Designing a minibinder for a DUF1007 family protein

The target is a DUF1007 family protein from the Telluria group: MIRFKAVLAAALLWCSAAAQAHNFHVGLTEISFNQRTGSTEVVHTYTAHDVEALLMNLYQRQFDLGLEEDQAVFRRYLEKQFRISVNGKPVALHWVGMQANVDSITVFQEIEKTALPPGAVLLDGMLTDFLPQQVNNVNVSAPGRPPASIVFNRDCREQPLP

The starting binder is: MSLQNNEAAARMLEFAADRAMRKLADYREGKGSKEELERLYEQLEQIQDNVEKNTDRSSDEVKKMMEELEKLIEEIEEILDDDDDDDD

Modelled complex:
């Protein structure tokens, strides 16, 4: 059995390697609490070319993410690859909308009328089955919690949120 | 643009403006980074550009929300310019 020192050393090595790999394909997700609405906001950013290449690979046609029909296809992919659960039960992530330009895609979701529940587990497999070097950074800020940054990749697609 | 598209645009504009005002307030209190504010600025400009391309011009609600978003973008831009003056 590996001792906790070996686990800690492996975690530090992982962080160092990620910091040195500047050519990774990177996704960003920001999870924050809106005290005015009482809702949790979830905002994603991905590279537009990576998303278009993913969808072309999956569906064997070119995509234009300015089109509502093509946005709906990406929405279905995202809702399968990005999920939050508490005690094995899904938390409803509501789609607010998305925007795309030639460089990036931004997606807006929310969890209505609640802070992120304690004991939440996040599945984030976005682009990782298409891009082996995809790294998804998830930043969490909420009242009563220290800010946290969590890394997801092909080998670790599901983790508890702090 | 269909009626559903105008309703979706209005909801997204409301979400984005509210989030931006909150993140801007955090930055003014020293709780955010310049990089986060720059990223917010880019996200708001992306929204503005896409809504302008796809918005039915007869929707008064969307037009009003776009005017408010433009003011917010300008406010953020001024803050980013001022911070470029700064300390070492």
């Amino acid at each position: 059995m590996i001792r906790f020192k070996a686990v800690l050393a492996a975690a530090l090595l992982w962080c160092s390697a990620a910091a040195q790999a500047h050519n990774f394909h990177v996704g960003l997700t920001e999870i924050s609490f809106n005290q005015r609405t009482g809702s949790t906001e979830v905002v994603h950013t991905y590279t537009a070319h990576d998303v278009e290449a993913l969808l072309m690979n999956l569906y064997q046609r070119q995509f234009d993410l300015g089109l509502e029909e093509d946005q709906a296809v990406f929405r279905r992919y995202l809702e399968k690859q990005f999920r939050i659960s508490v005690n094995g039960k899904p938390v409803a992530l509501h789609w607010v909308g998305m925007q795309a330009n030639v460089d990036s895609i931004t997606v807006f979701q929310e969890i209505e009328k609640t802070a992120l529940p304690p004991g939440a587990v996040l599945l984030d497999g976005m682009l990782t089955d298409f891009l082996p070097q995809q790294v998804n950074n998830v930043n969490v800020s909420a009242p009563g919690r220290p800010p946290a940054s969590i890394v997801f990749n092909r080998d670790c697609r599901e983790q508890p949120l702090p | 643009m269909s009626l559903q598209n105008n309703e979706a645009a209005a909801r997204m504009l409301e979400f984005a403006a509210d989030r931006a005002m909150r993140k801007l307030a955090d930055y003014r209190e020293g709780k955010g980074s310049k990089e986060e504010l720059e990223r917010l600025y880019e996200q708001l400009e992306q929204i503005q550009d896409n809504v302008e391309k796809n918005t039915d011009r007869s929707s008064d609600e969307v037009k009003k929300m776009m005017e408010e978003l433009e003011k917010l973008i300008e406010e953020i831009e001024e803050i980013l310019d001022d911070d470029d003056d700064d300390d070492d």

All structures and effects on binding are computed estimates, untested by experiment.

Do D18→L, R39→N and I47→D render the binder less effective? Yes, it is predicted to be far less effective. In the parent sequence, D18 bonds with target N34 and R36, R39 pairs with target E30, and I47 rests on target Q99 and F108. The changes remove charges and put an acid beside an aromatic ring, but no reliable pose emerges to show which matters.

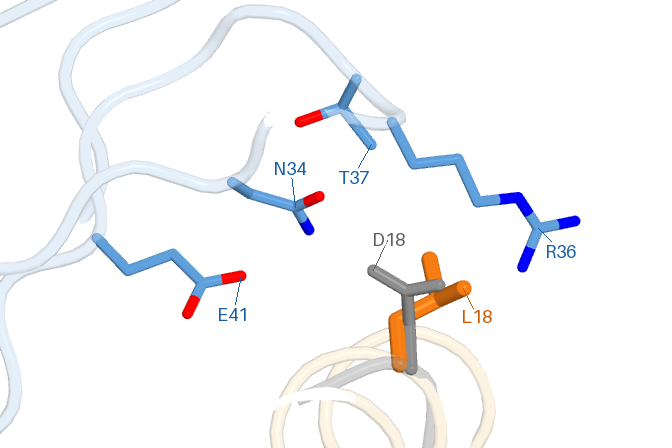
D18→L overlaid on the earlier pose near target N34 and R36, with the old side chain gray, the new one orange and target residues blue. The close-ups each come from a single predicted structure, whose polar contacts are dashed; the text counts only contacts that most of the models share.

Do F15→N and R22→T make the binder bind better? No, predicted binding is far worse, and the placement is uncertain. Binder F15 lies across target E41, V43, V96 and F108, while R22 forms a salt bridge with target E41. A small, polar asparagine probably covers this largely hydrophobic patch poorly.

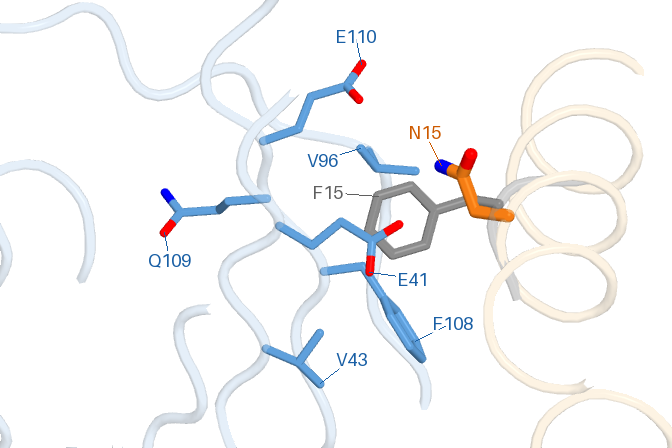
F15→N overlaid on the earlier pose near target V43, V96 and F108.

Assume D18→E, K23→P and I47→V are introduced. Is binding predicted to drop? Yes, steeply. Binder E18 keeps the salt bridge to target R36, but P23 loses lysine's bridge to target E30, and the shorter V47 touches target Q99 without reaching F108. Binder R22 also lets go of target N34 and E41. Proline may compound these losses by distorting the first helix.

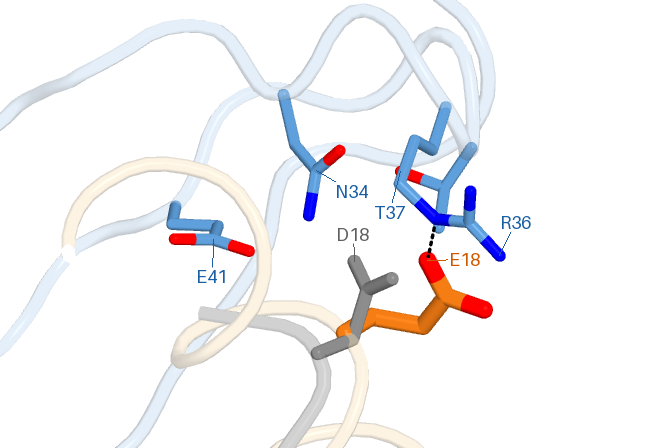
D18→E beside target N34, R36 and T37.

Is the design with D18→Y and R22→Q worse at binding than the parent sequence? Yes, it is predicted to be much worse. Binder Y18 lies along the target's N34–R36 loop without aspartate's salt bridge, and Q22 gives up target N34 and E41 without finding another partner. Binder F15 and R39 lose contacts too, so the bulky tyrosine may disturb the wider fit.

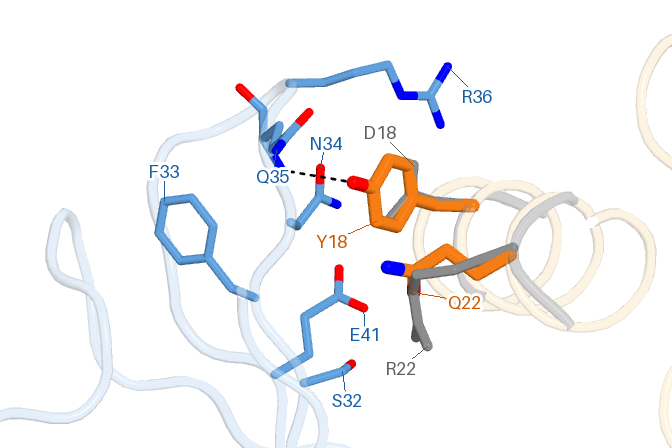
D18→Y and R22→Q near target N34, R36 and E41, with the old binder overlaid on the new pose.

Do M1→Q, R19→W and R39→N weaken the binder? Yes, greatly, by prediction. Binder position 1 makes no lasting contact either way. W19 keeps arginine's contact with target V43 and adds F108, but N39 loses touch with the target and the pose shifts. Both arginines paired with target E30, and the added packing seems not to make up for leaving that acid without them.

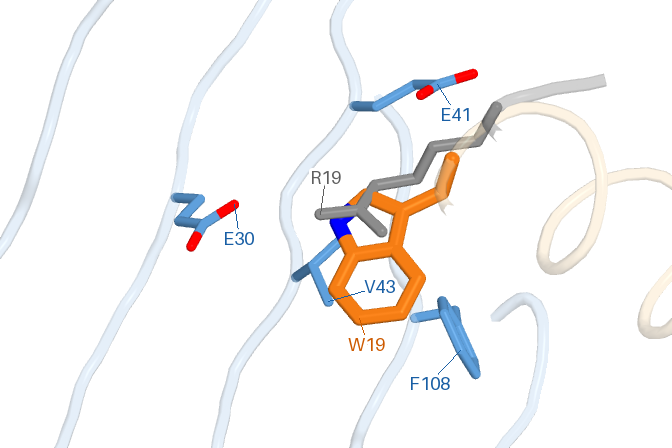
R19→W among target E30, V43 and F108.

Do F15→T and Q46→F improve binding? No, the modeled binding is far poorer, with no dependable pose. Threonine at binder position 15 offers little surface for target V96 and F108. Binder Q46 touches target N101 and hydrogen-bonds to S104, a bond phenylalanine's side chain cannot make. Either loss could contribute.

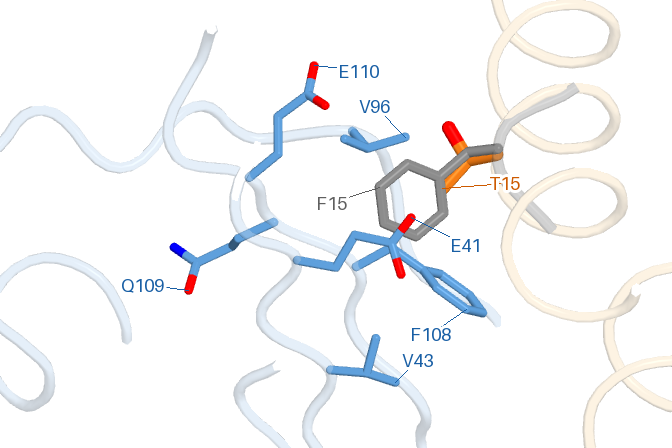
F15→T overlaid on the earlier pose near target V43, V96 and F108.

Suppose M12→Y and R39→E are introduced. Is binding expected to drop? Yes, sharply, and the binder cannot be placed with confidence. Binder M12 fits against target G97–Q99 and F108, where tyrosine's hydroxyl may lack a partner. Glutamate at binder position 39 could also turn the attraction to target E30 into repulsion.

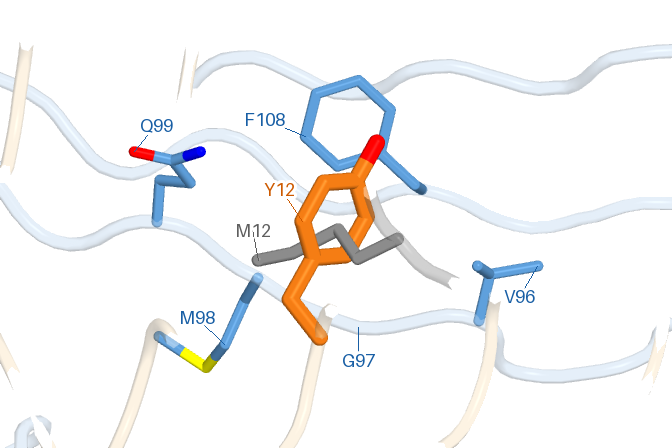
M12→Y near target G97, M98 and F108.

Is the design with Q46→Y and N50→L a poorer binder than the parent sequence? Yes, far poorer in the prediction, with no trustworthy pose. Binder Q46 hydrogen-bonds to target S104, and N50 to target Q99 and the backbone of A100. Larger, greasier side chains are probably a poor match for this polar edge.

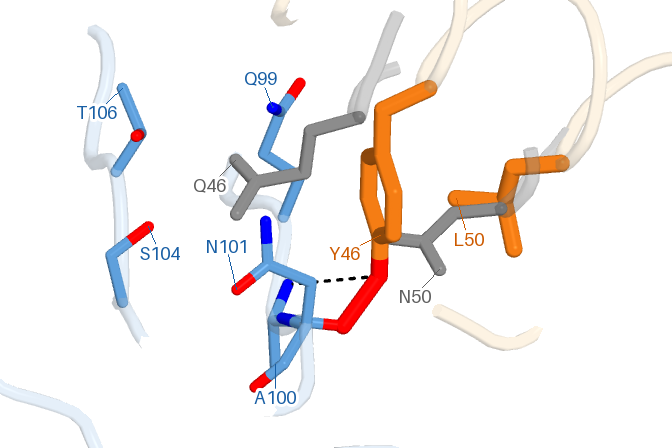
Q46→Y and N50→L near target Q99, A100, N101 and S104.

Do M12→F and Q46→R leave the binder less effective? Yes, predicted binding is weaker. Binder F12 retains methionine's contacts with target G97–Q99 and F108, while R46 keeps the bond to target S104 but loses N101. The pose shifts, bringing binder A16 onto target F108 and taking binder R39 off target L28. Neither change can be singled out as the cause.

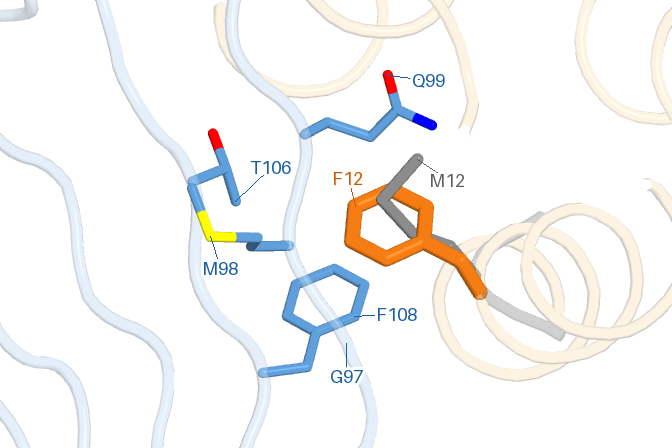
M12→F near target G97, Q99 and F108, with the old binder overlaid on the new pose.

Do F15→A and R22→V help the binder bind? No, it is predicted to bind far worse and has no reliable placement. Alanine removes the ring that covers target V96 and F108, and valine cannot pair with target E41. Every design that shrinks binder F15 fares badly, which suggests the ring matters, although each carries a second change.

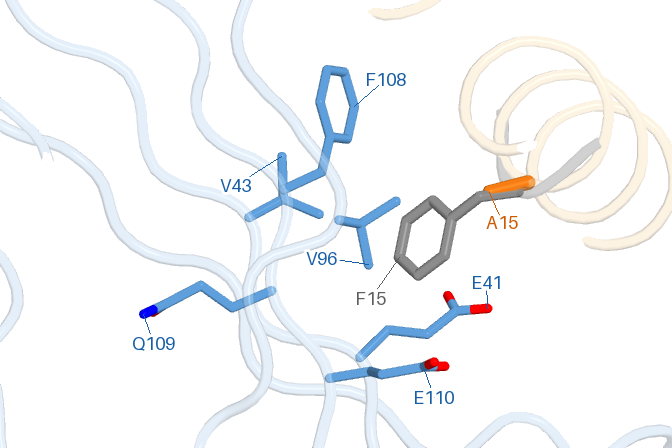
F15→A overlaid on the earlier pose near target V43, V96 and F108.

Assume R19→H and I47→H are made. Is binding predicted to fall? Yes, by a wide margin, and the pose is uncertain. Histidine is shorter than arginine and mostly neutral, so it probably cannot sustain binder R19's salt bridge to target E30. It is also more polar than the binder isoleucine it replaces against target F108.

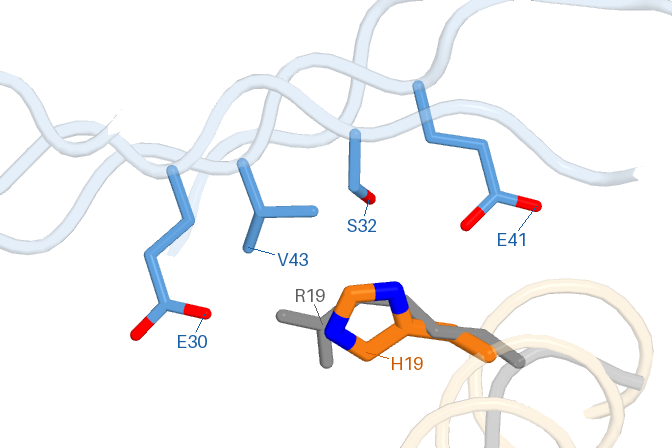
R19→H near target E30, E41 and V43.

Is the design with N5→K and D18→Y worse than the parent sequence? Yes, its predicted binding is far worse, with no convincing pose. Binder N5 hydrogen-bonds to target E68, which lysine might also suit. Tyrosine at binder position 18 again accompanies a large loss, hinting that it is too bulky beside target N34 and R36.

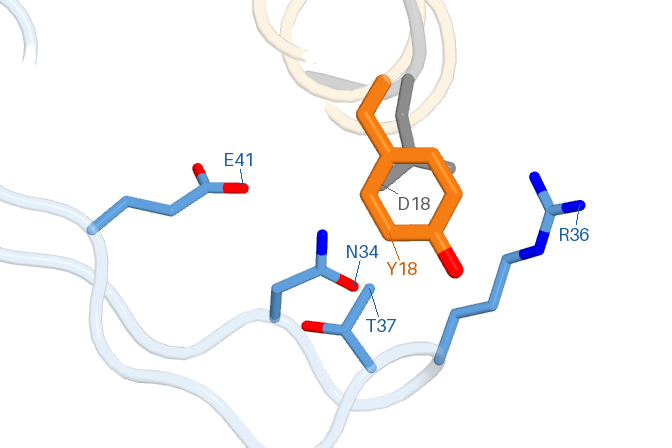
D18→Y overlaid on the earlier pose near target N34 and R36.

Do M1→S and E36→F make the binder less effective? No, it is predicted to be more effective, and this design becomes the parent sequence. Binder position 1 stays clear of the target. Binder E36 had no steady partner, whereas F36 rests against target E30, and binder Q43 now touches target T106. Added packing and the removal of a negative charge near that acid may both help.

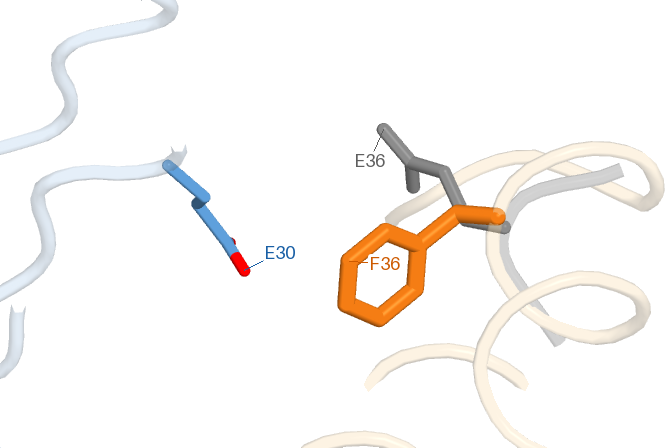
E36→F beside target E30.

Do M12→F, G32→V and Q43→E make the binder bind better? Yes, predicted binding rises, and all three are carried forward. Binder F12 trades methionine's contact with target Q99 for V96, keeping G97, M98 and F108. Binder E43 moves from target T45 and T106 to Q99 and F108, while V32 makes no steady contact. Binder R19 also reaches target F108, though F36 leaves target E30 and Q46 leaves target A100 and S104. Closer packing around target F108 may explain the gain, but F12 also appeared in a weaker design, so its surroundings seem to matter.

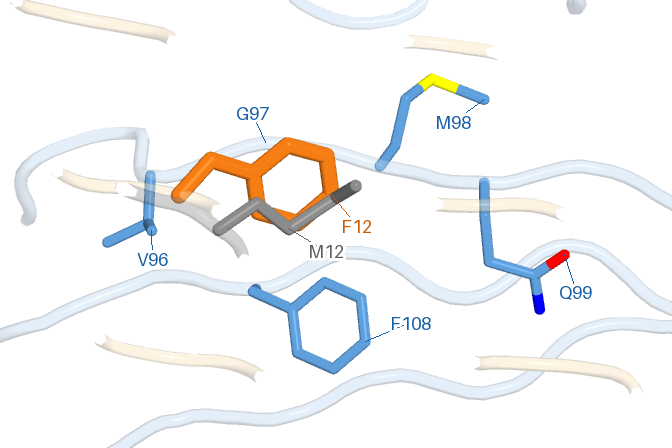
M12→F against target V96, G97, M98 and F108.

Suppose E35→K and R39→N are introduced. Is binding expected to drop? No, it is predicted to stay about level, and the parent sequence is kept. Neither binder position holds a target contact before or after, although binder E43 slips off target Q99. Binder R39 has already lost its bridge to target E30, which may be why replacing it is now tolerated.

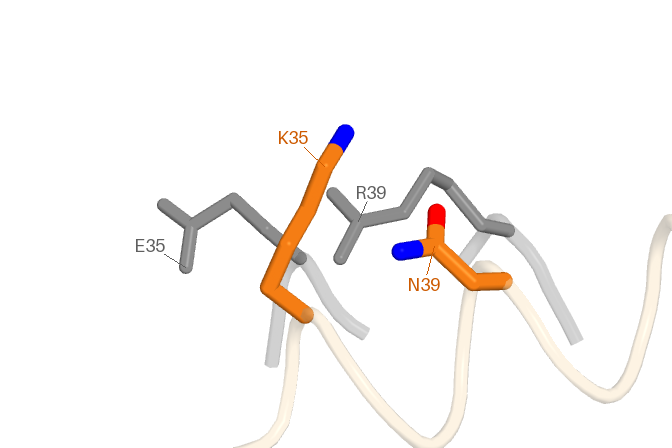
E35→K and R39→N, with no target residue close enough to draw.

Is the design with F12→M, E14→A and Q46→E worse at binding than the parent sequence? Yes, it is modeled as much worse. Binder M12 keeps target G97 and F108 but loses V96 and M98, and A14 gives up a glancing contact with target R36. Binder E46 touches target Q99 and N101 as glutamine did, but adds a charge. Binder R19 swaps target F108 for E30. Thinner packing may contribute, though these contacts do not fully explain so large a drop.

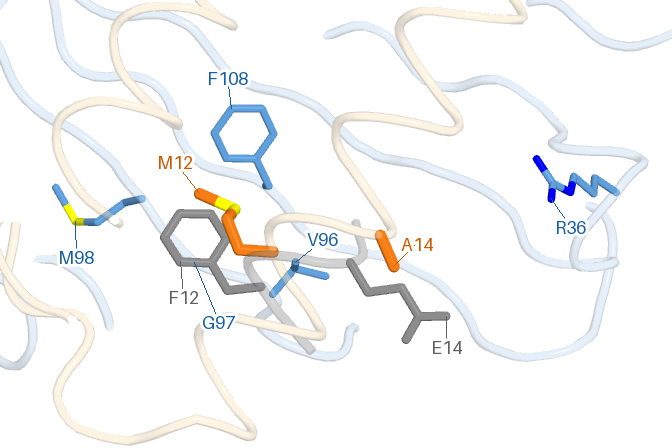
F12→M and E14→A near target R36, V96, M98 and F108.

Do D18→N and R22→Q render the binder less effective? No, predicted binding improves, and both changes are kept. Binder N18 gives up the salt bridge to target R36 but also sheds a negative charge close to target E41; it touches target T37 and bonds to N34 through its own backbone. Binder Q22 exchanges its bridge to target E41 for packing along N34–R36 and hydrogen bonds to that loop's backbone. Binder R19 leaves target F108 for E30 and E41, and F15 gains target E110. Q22 found no partner alongside Y18, so the smaller asparagine may be what lets it settle onto the loop.

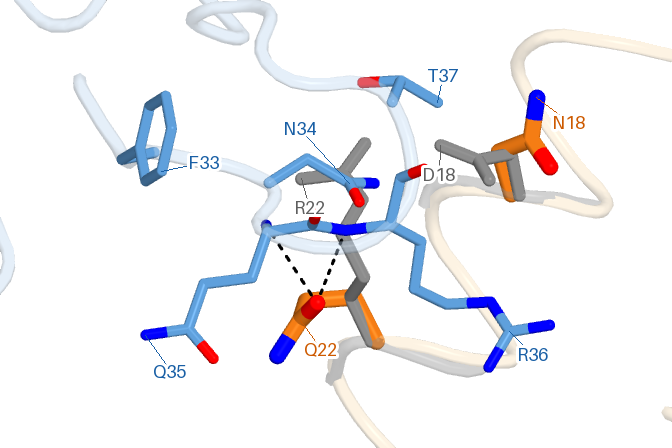
R22→Q and D18→N along target N34–T37, with the old binder overlaid on the new pose.

This design is the best overall, with a confidently modeled interface and far better predicted binding than the start. It carries M1→S, M12→F, D18→N, R22→Q, G32→V, E36→F and Q43→E: SSLQNNEAAARFLEFAANRAMQKLADYREGKVSKEFLERLYEELEQIQDNVEKNTDRSSDEVKKMMEELEKLIEEIEEILDDDDDDDD

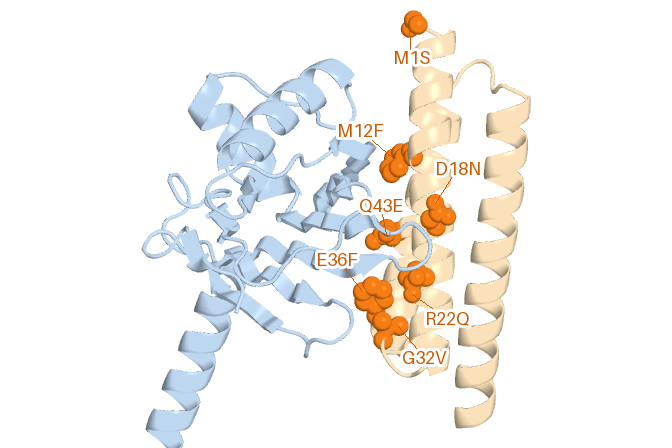
The final complex, with the target pale blue, the binder pale orange and the changed side chains as orange spheres.

What does this target want from a binder? The predictions favor a hydrophobic center, with binder F12, F15 and I47 around target F108 and the two rings also covering target V96 and G97. They favor positive side chains facing the target's acids: binder R11 at E112, R19 at E30 and E41, and K23 at E30, where binder F36 also packs. The target's N34–T37 loop suits the neutral amides of binder N18 and Q22 as a pair, while binder E43, Q46 and N50 hydrogen-bond along target M98 and Q99.

The predictions discourage shrinking binder F15, replacing R19, putting proline at 23, using tyrosine at 18, making 47 smaller or polar, and placing bulky hydrophobic residues at 46 and 50. Every change was tried alongside others, so these preferences are inferences from combinations.